Mutating a minibinder against a Trichococcus CYTH domain-containing protein

The target is a CYTH domain-containing protein from Trichococcus, possibly a single domain of it. The site is mostly helical, with aromatic and aliphatic side chains alongside several charged ones.

Target sequence: MLNVDMIEYYFSLQYKLPNARLRVLQYREEFYRNQTLHSYFTYSEGRWMVRGFRQDVQVVNLLDTLLALERYIEILEFKLKHFRLFLQELPREDRVMLNKKYFHKRELPDTENLRNVEKLCFSEVQEIEEAACFRFKFYEMPDFLIEAAEILDLEDENFTESFSVNFAAMLELLGVGSE

The binder has 66 residues, forming two helices joined by an aspartate-rich loop.

Starting design: MSSEILKLLAKLEKLFLKLGNIIDDDDDDDDSNSSLIELIKDVMDDADKAIRKDQIKQQKKNRKRR

Predicted starting complex, target first:
């Protein structure tokens, strides 16, 4: 059911967002460490135009990508913040039931109580989506959000393993594992 | 490389491993989950600030003439 997918997405933000933030930090560190691209075409004034053209495009694209990624993180943080506020306002029994199903991914009996809480949760998630769309003006800049989502690859994977890979990559970028 | 950044990243890794264990756990302690998620966010905020500060420091050292 489409509603279940959207609820799962919002619960997953609690662990996917730190991974996404780590990937953006990696991307920014790669950008600054690859200043040879900036130095190369700026520092090589008078070089043949093909080299300059290609590296000028790469520099502009990298900066645009970084800005898109950072804005996408802002959107995810907005969504998670409001979702967590919603969860805090729920009765404890209802919050525990949603956590069991969507955070711990346990199978629960399909009861009327569960269905009612899920309807309330889905309604709130829809309101958060609309608020995010208005706040960040998705309807004016749709393509950068699609690109950012593809780069961050926030598909539901083994998040612990994914984080360990990203963590190791970040350490390598920072020079800890190289010498 | 700043030892502060390395310590923050190491702390983040430890917290993320705990999060993975909590997801697989049958324990219904809602307060523990919420505290861990907030702590992870705080450590990420600190790491982000430390890395940005280091990047700015390196850029200020780079004085260039054209």

All structures and outcomes described here are model predictions, and none comes from an experiment. Each candidate is built on the best design so far, called the working design, and compared with it. Mutations always refer to the binder.

The first candidate is Asp26Phe, at a loop aspartate that forms a salt bridge with target Arg106. If this mutation were made, binding would be expected to suffer badly. The variant cannot be placed on the target with confidence, so its contacts are unknown. Plausibly the loop needs that charge pair, which a phenyl ring cannot supply.

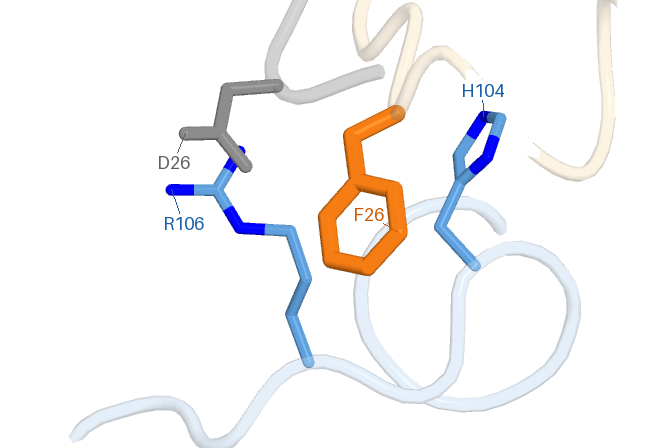
Asp26Phe is shown near target His104 and Arg106, with the old side chain gray, the new one orange and target residues blue. Throughout, dashed lines are the polar contacts of just the one model drawn; the description keeps to bonds found in a majority of the models.

Ser34Phe changes a second-helix serine that hydrogen bonds to target Arg84, including through the backbone. The predicted outcome for engagement of the target is essentially no change, so serine stays. Phenylalanine keeps the backbone bond and rests against target Arg84, Leu87, Gln88 and Arg95. The added packing may just repay the lost hydroxyl.

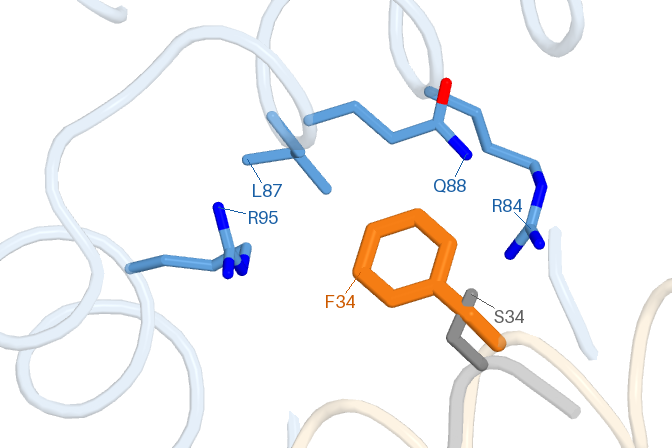
Ser34Phe is shown with target Arg84, Leu87, Gln88 and Arg95.

In Asp28Gln/Arg52Glu/Gln59Ala, the original aspartate only grazes target Arg92, Val96 and Lys100. The arginine pairs with target Glu70 while lying against the like-charged target Arg28, and the glutamine touches target Tyr32. This candidate is predicted to bind more loosely than the working design and is dropped. No reliable pose emerges, and the cost cannot be assigned to any one mutation.

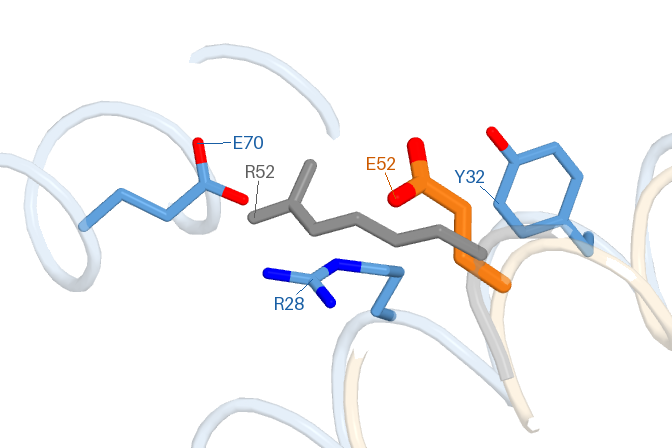
Arg52Glu is shown with target Arg28, Tyr32 and Glu70.

Glu13Gln/Ser34Lys alters a first-helix glutamate lying against target Phe163 and Phe167, together with the serine bonded to target Arg84. The variant loses a great deal of predicted affinity and is set aside. Its placement is uncertain. Lysine beside an arginine could be repelled, but that effect is not separated from the change at position 13.

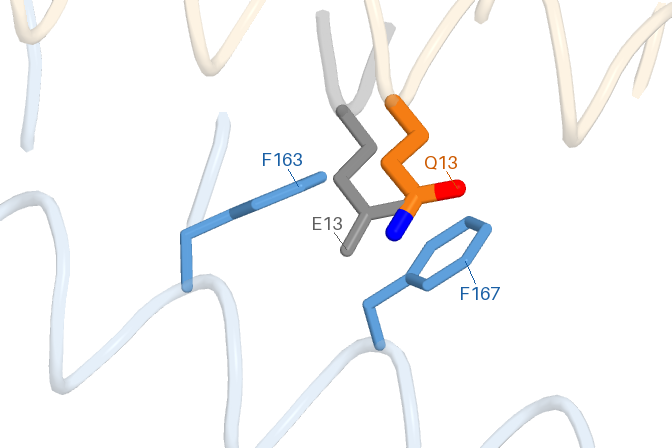
Glu13Gln is shown with target Phe163 and Phe167.

Glu13Ile/Phe16Lys/Asp45Glu changes the same glutamate, a first-helix phenylalanine nestled against target Pro18, Phe159 and Phe163, and a second-helix aspartate that pairs with target Arg21 near target Glu77. Against the target, this variant is predicted to perform far worse than the working design, which stands. There is no dependable pose to inspect. A lysine charge in a hydrophobic patch is a reasonable suspect, though the other mutations may contribute.

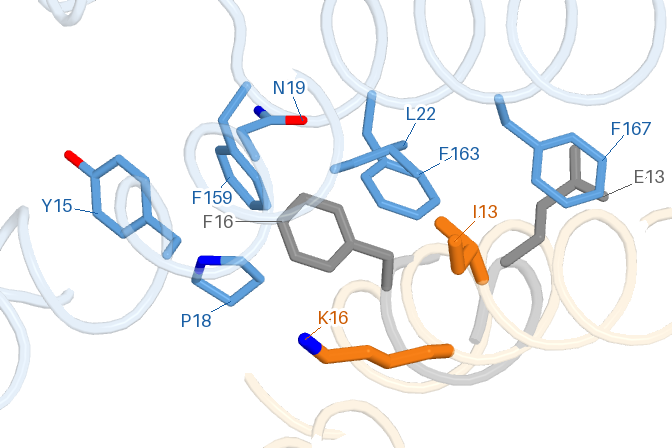
Phe16Lys and Glu13Ile are laid onto the earlier design's pose, near target Tyr15, Pro18, Phe159, Phe163 and Phe167.

Ser34Glu returns to the serine that hydrogen bonds to target Arg84. With this mutation, binding would be expected to stay about the same, and it is not kept. Glutamate retains the backbone bond and forms a salt bridge with that arginine. The cost of stripping water from the charges may cancel their attraction.

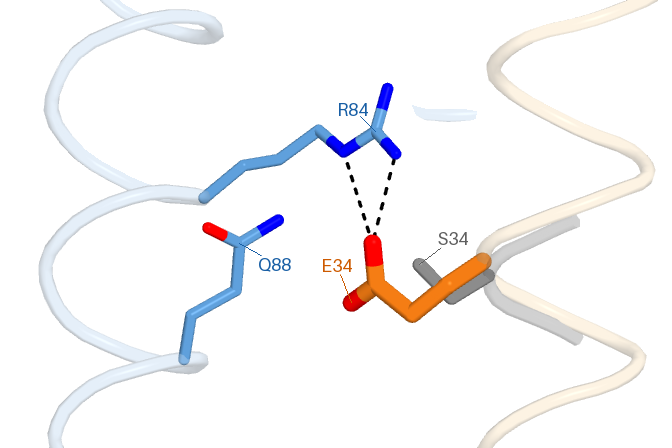
Ser34Glu is shown with target Arg84 and Gln88.

Arg66Ile replaces the binder's C-terminal residue, which has no lasting contact with the target. The computed outcome is no real change in engagement, so arginine remains. Isoleucine finds no steady partner either, which probably explains the indifference.

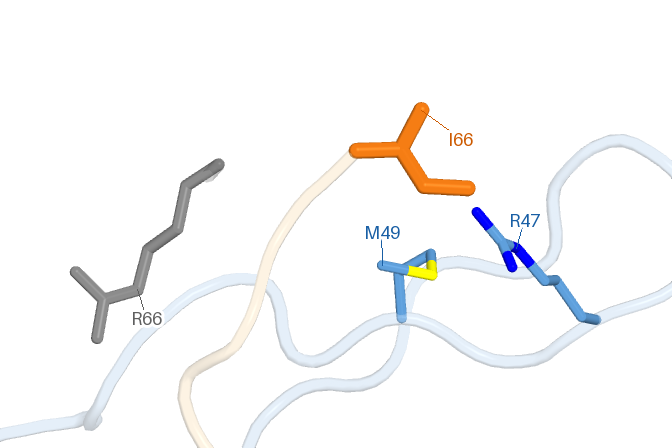
Arg66Ile is shown with target Arg47 and Met49, with the old binder laid onto the new pose.

Leu12Ile/Leu19Val changes two first-helix leucines. The former brushes target Phe163, and the latter sits against target Tyr15 and Phe159. The candidate is modelled as a looser binder than the working design and is discarded. Its contacts cannot be established. Both replacements branch at the beta carbon, which suits helices less well, and valine also has a shorter reach. Either effect could matter.

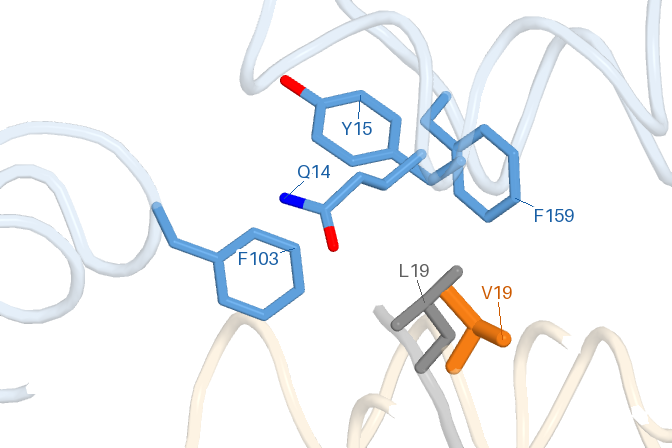
Leu19Val is shown with target Gln14, Tyr15, Phe103 and Phe159.

Ile51Ala shortens a second-helix side chain that touches target Leu25 and Met170. The variant gains predicted affinity and becomes the working design. Alanine only skims target Leu25 and Glu29, and binder Asp48 loses its contact with target Leu25 and its salt bridge to target Arg21. On the other helix, however, binder Leu12 and Phe16 now reach target Phe167. Removing bulk may let the first helix settle closer to the aromatic patch, so it pays to look beyond the mutated residue.

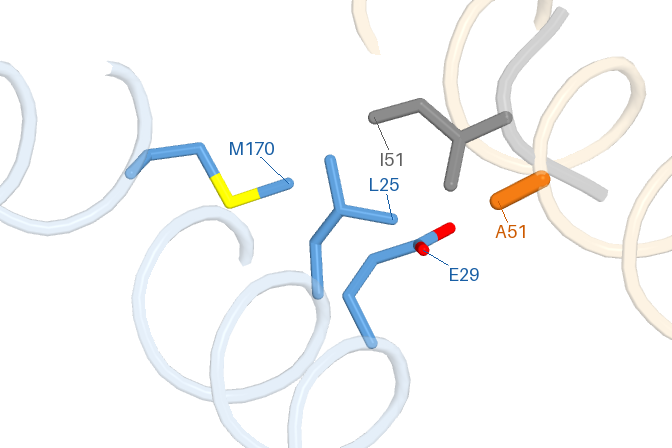
Ile51Ala is shown with target Leu25, Glu29 and Met170.

Asp30Val/Gln55Arg changes widely separated parts of the second helix. The aspartate lies against target Arg95, forms a salt bridge with it and hydrogen bonds to target Asn99. The glutamine touches target Arg28 and Tyr32, hydrogen bonding to the former. This variant performs far worse in the prediction than the working design and is dropped. Valine meets target Arg95, Val96 and Asn99. The new arginine pairs with target Glu29 but crowds the positive target Arg28. Binder Leu12 and Phe16 lose target Phe167, and binder Arg52 loses target Glu70, suggesting that repulsion may shift the binder.

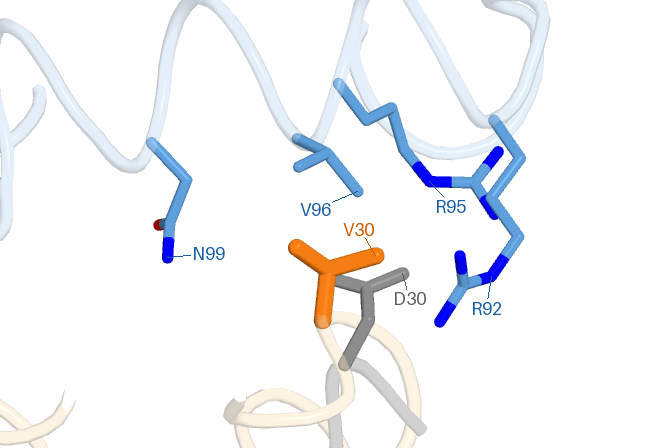
Asp30Val is shown with target Arg92, Arg95, Val96 and Asn99.

Asp30Val/Glu38Asp again replaces the aspartate that engages target Arg95 and Asn99, and shortens a second-helix glutamate paired with target Arg84. If both mutations were made, binding would be expected to improve, so both enter the working design. Valine rests on target Val96 and Asn99, while the new aspartate preserves the salt bridge. Binder Asp45 also no longer sits near the like-charged target Glu77. Neither mutation can be credited alone, but valine is tolerated here, which points to Gln55Arg as the likelier problem in the previous candidate.

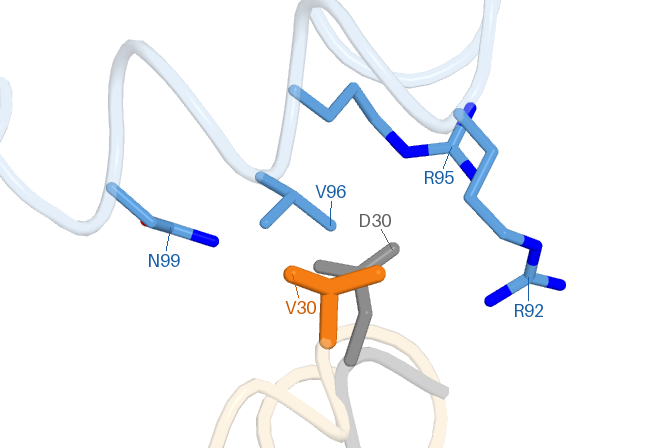
Asp30Val is shown among target Arg92, Arg95, Val96 and Asn99.

Asp28Pro/Ser34Phe replaces a loop aspartate, now paired with target Lys100, and the serine bonded to target Arg84. The predicted outcome is a large loss of engagement, and the pair is rejected. Proline touches target His104, and phenylalanine lies against target Gln14, Leu80, Arg84 and Leu87. Binder Ile37 and Ile40 lose target Arg84 and Pro18, respectively, while binder Lys41 approaches the like-charged target Arg21. Since Ser34Phe alone is neutral in the starting design, a stiffened loop and its lost salt bridge are the more plausible causes.

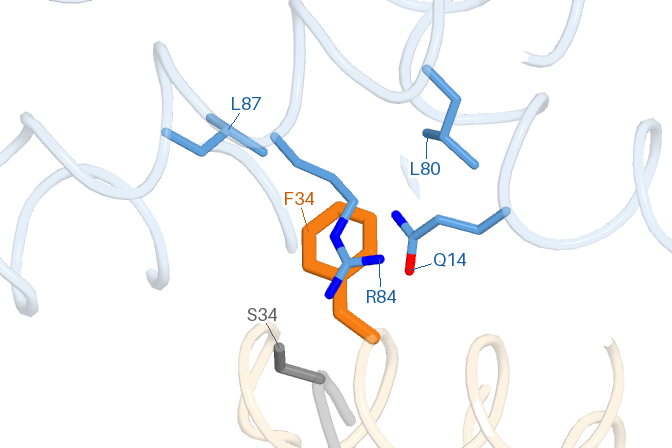
Ser34Phe is shown with target Gln14, Leu80, Arg84 and Leu87.

Phe16Met/Ser34Phe/Ala47Leu involves both helices. The original phenylalanine touches target Pro18, Phe159, Phe163 and Phe167, the serine bonds to target Arg84, and the alanine scarcely reaches target Leu25. This candidate is predicted to bind more tightly than the working design, and all three mutations are carried forward. Methionine keeps the old partners except target Phe167, the new phenylalanine again covers target Gln14, Leu80, Arg84 and Leu87, and leucine makes fuller contact with target Leu25. Binder Leu9 trades target Met170 for Phe167 and Leu174. Broader hydrophobic packing probably helps, though the individual contributions are unresolved.

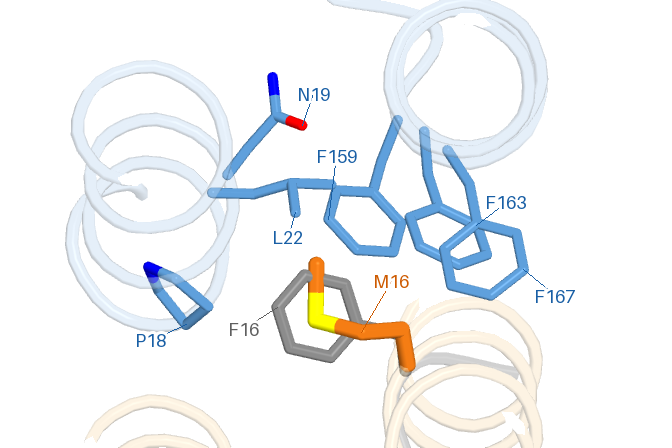
Phe16Met is shown with target Pro18, Asn19, Leu22, Phe159, Phe163 and Phe167.

Glu13Tyr replaces the glutamate lying against target Phe163 and Phe167. The variant roughly keeps its predicted affinity and is not adopted. Tyrosine touches the same rings, while binder Leu6 loses target Val176. The glutamate's methylene groups may already provide the useful packing here.

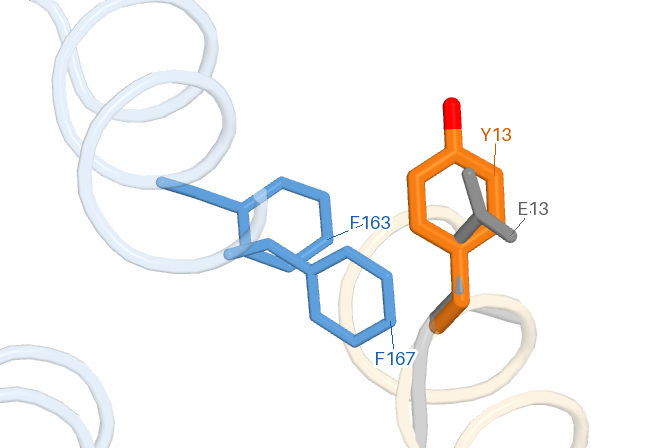
Glu13Tyr is shown with target Phe163 and Phe167.

Met44Leu changes a second-helix methionine that contacts target Arg21 and Leu22. Against the target, the variant is predicted to perform on par with the working design, so methionine stays. Leucine keeps both partners, although binder Phe34 loses target Gln14. Either hydrophobic side chain seems to fill this space adequately.

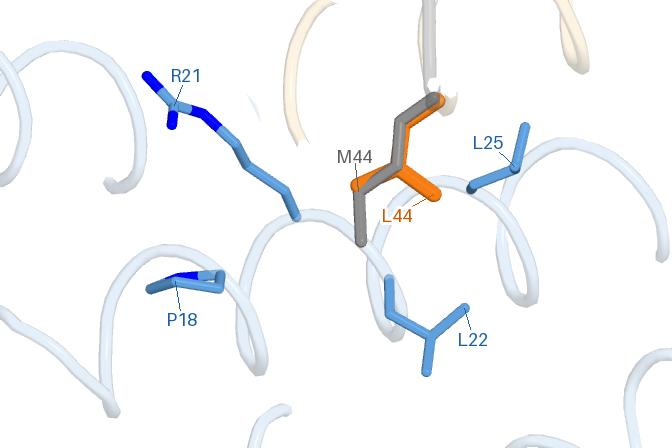
Met44Leu is shown with target Pro18, Arg21, Leu22 and Leu25.

The best design overall carries Phe16Met/Asp30Val/Ser34Phe/Glu38Asp/Ala47Leu/Ile51Ala. It is predicted to bind far better than the starting design, and its interface is modelled with confidence.

Final design: MSSEILKLLAKLEKLMLKLGNIIDDDDDDVDSNFSLIDLIKDVMDDLDKAARKDQIKQQKKNRKRR

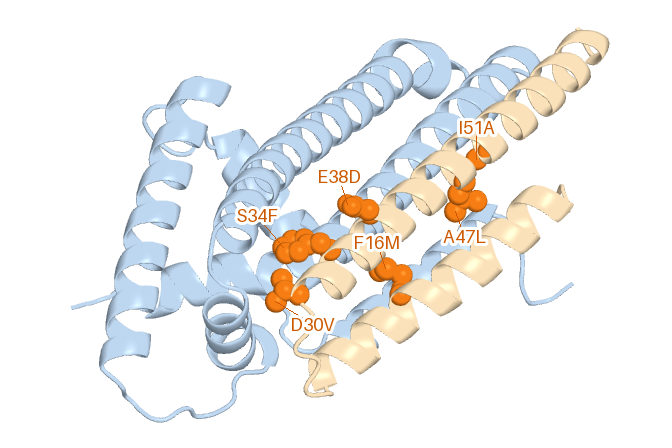
The final complex is shown with the target pale blue, the binder pale orange and side chains that differ from the start as orange spheres.

The predictions favor a largely hydrophobic face on the first helix. Binder Leu9, Leu12, Met16 and Leu17 cover the patch around target Phe163 and Phe167, while binder Leu19 and Ile23 meet target Tyr15 and Phe159. Position 13 accepts glutamate or tyrosine. Along the second helix, they favor an acid at 38 for target Arg84, methionine or leucine at 44, and a small residue at 51. Binder Val30, Phe34 and Leu47 add nonpolar contacts, though their predicted benefit appears only in combination with other mutations.

The predictions argue against replacing the acid at binder position 26 with an aromatic ring. More tentatively, because these mutations come in groups, they disfavor lysine at 16 or 34, proline at 28, beta-branched residues at 12 and 19, and arginine at 55. Overall, they favor a binder that covers the target's aromatic patch without crowding it and offers acids, rather than added positive charge, to the target's basic residues.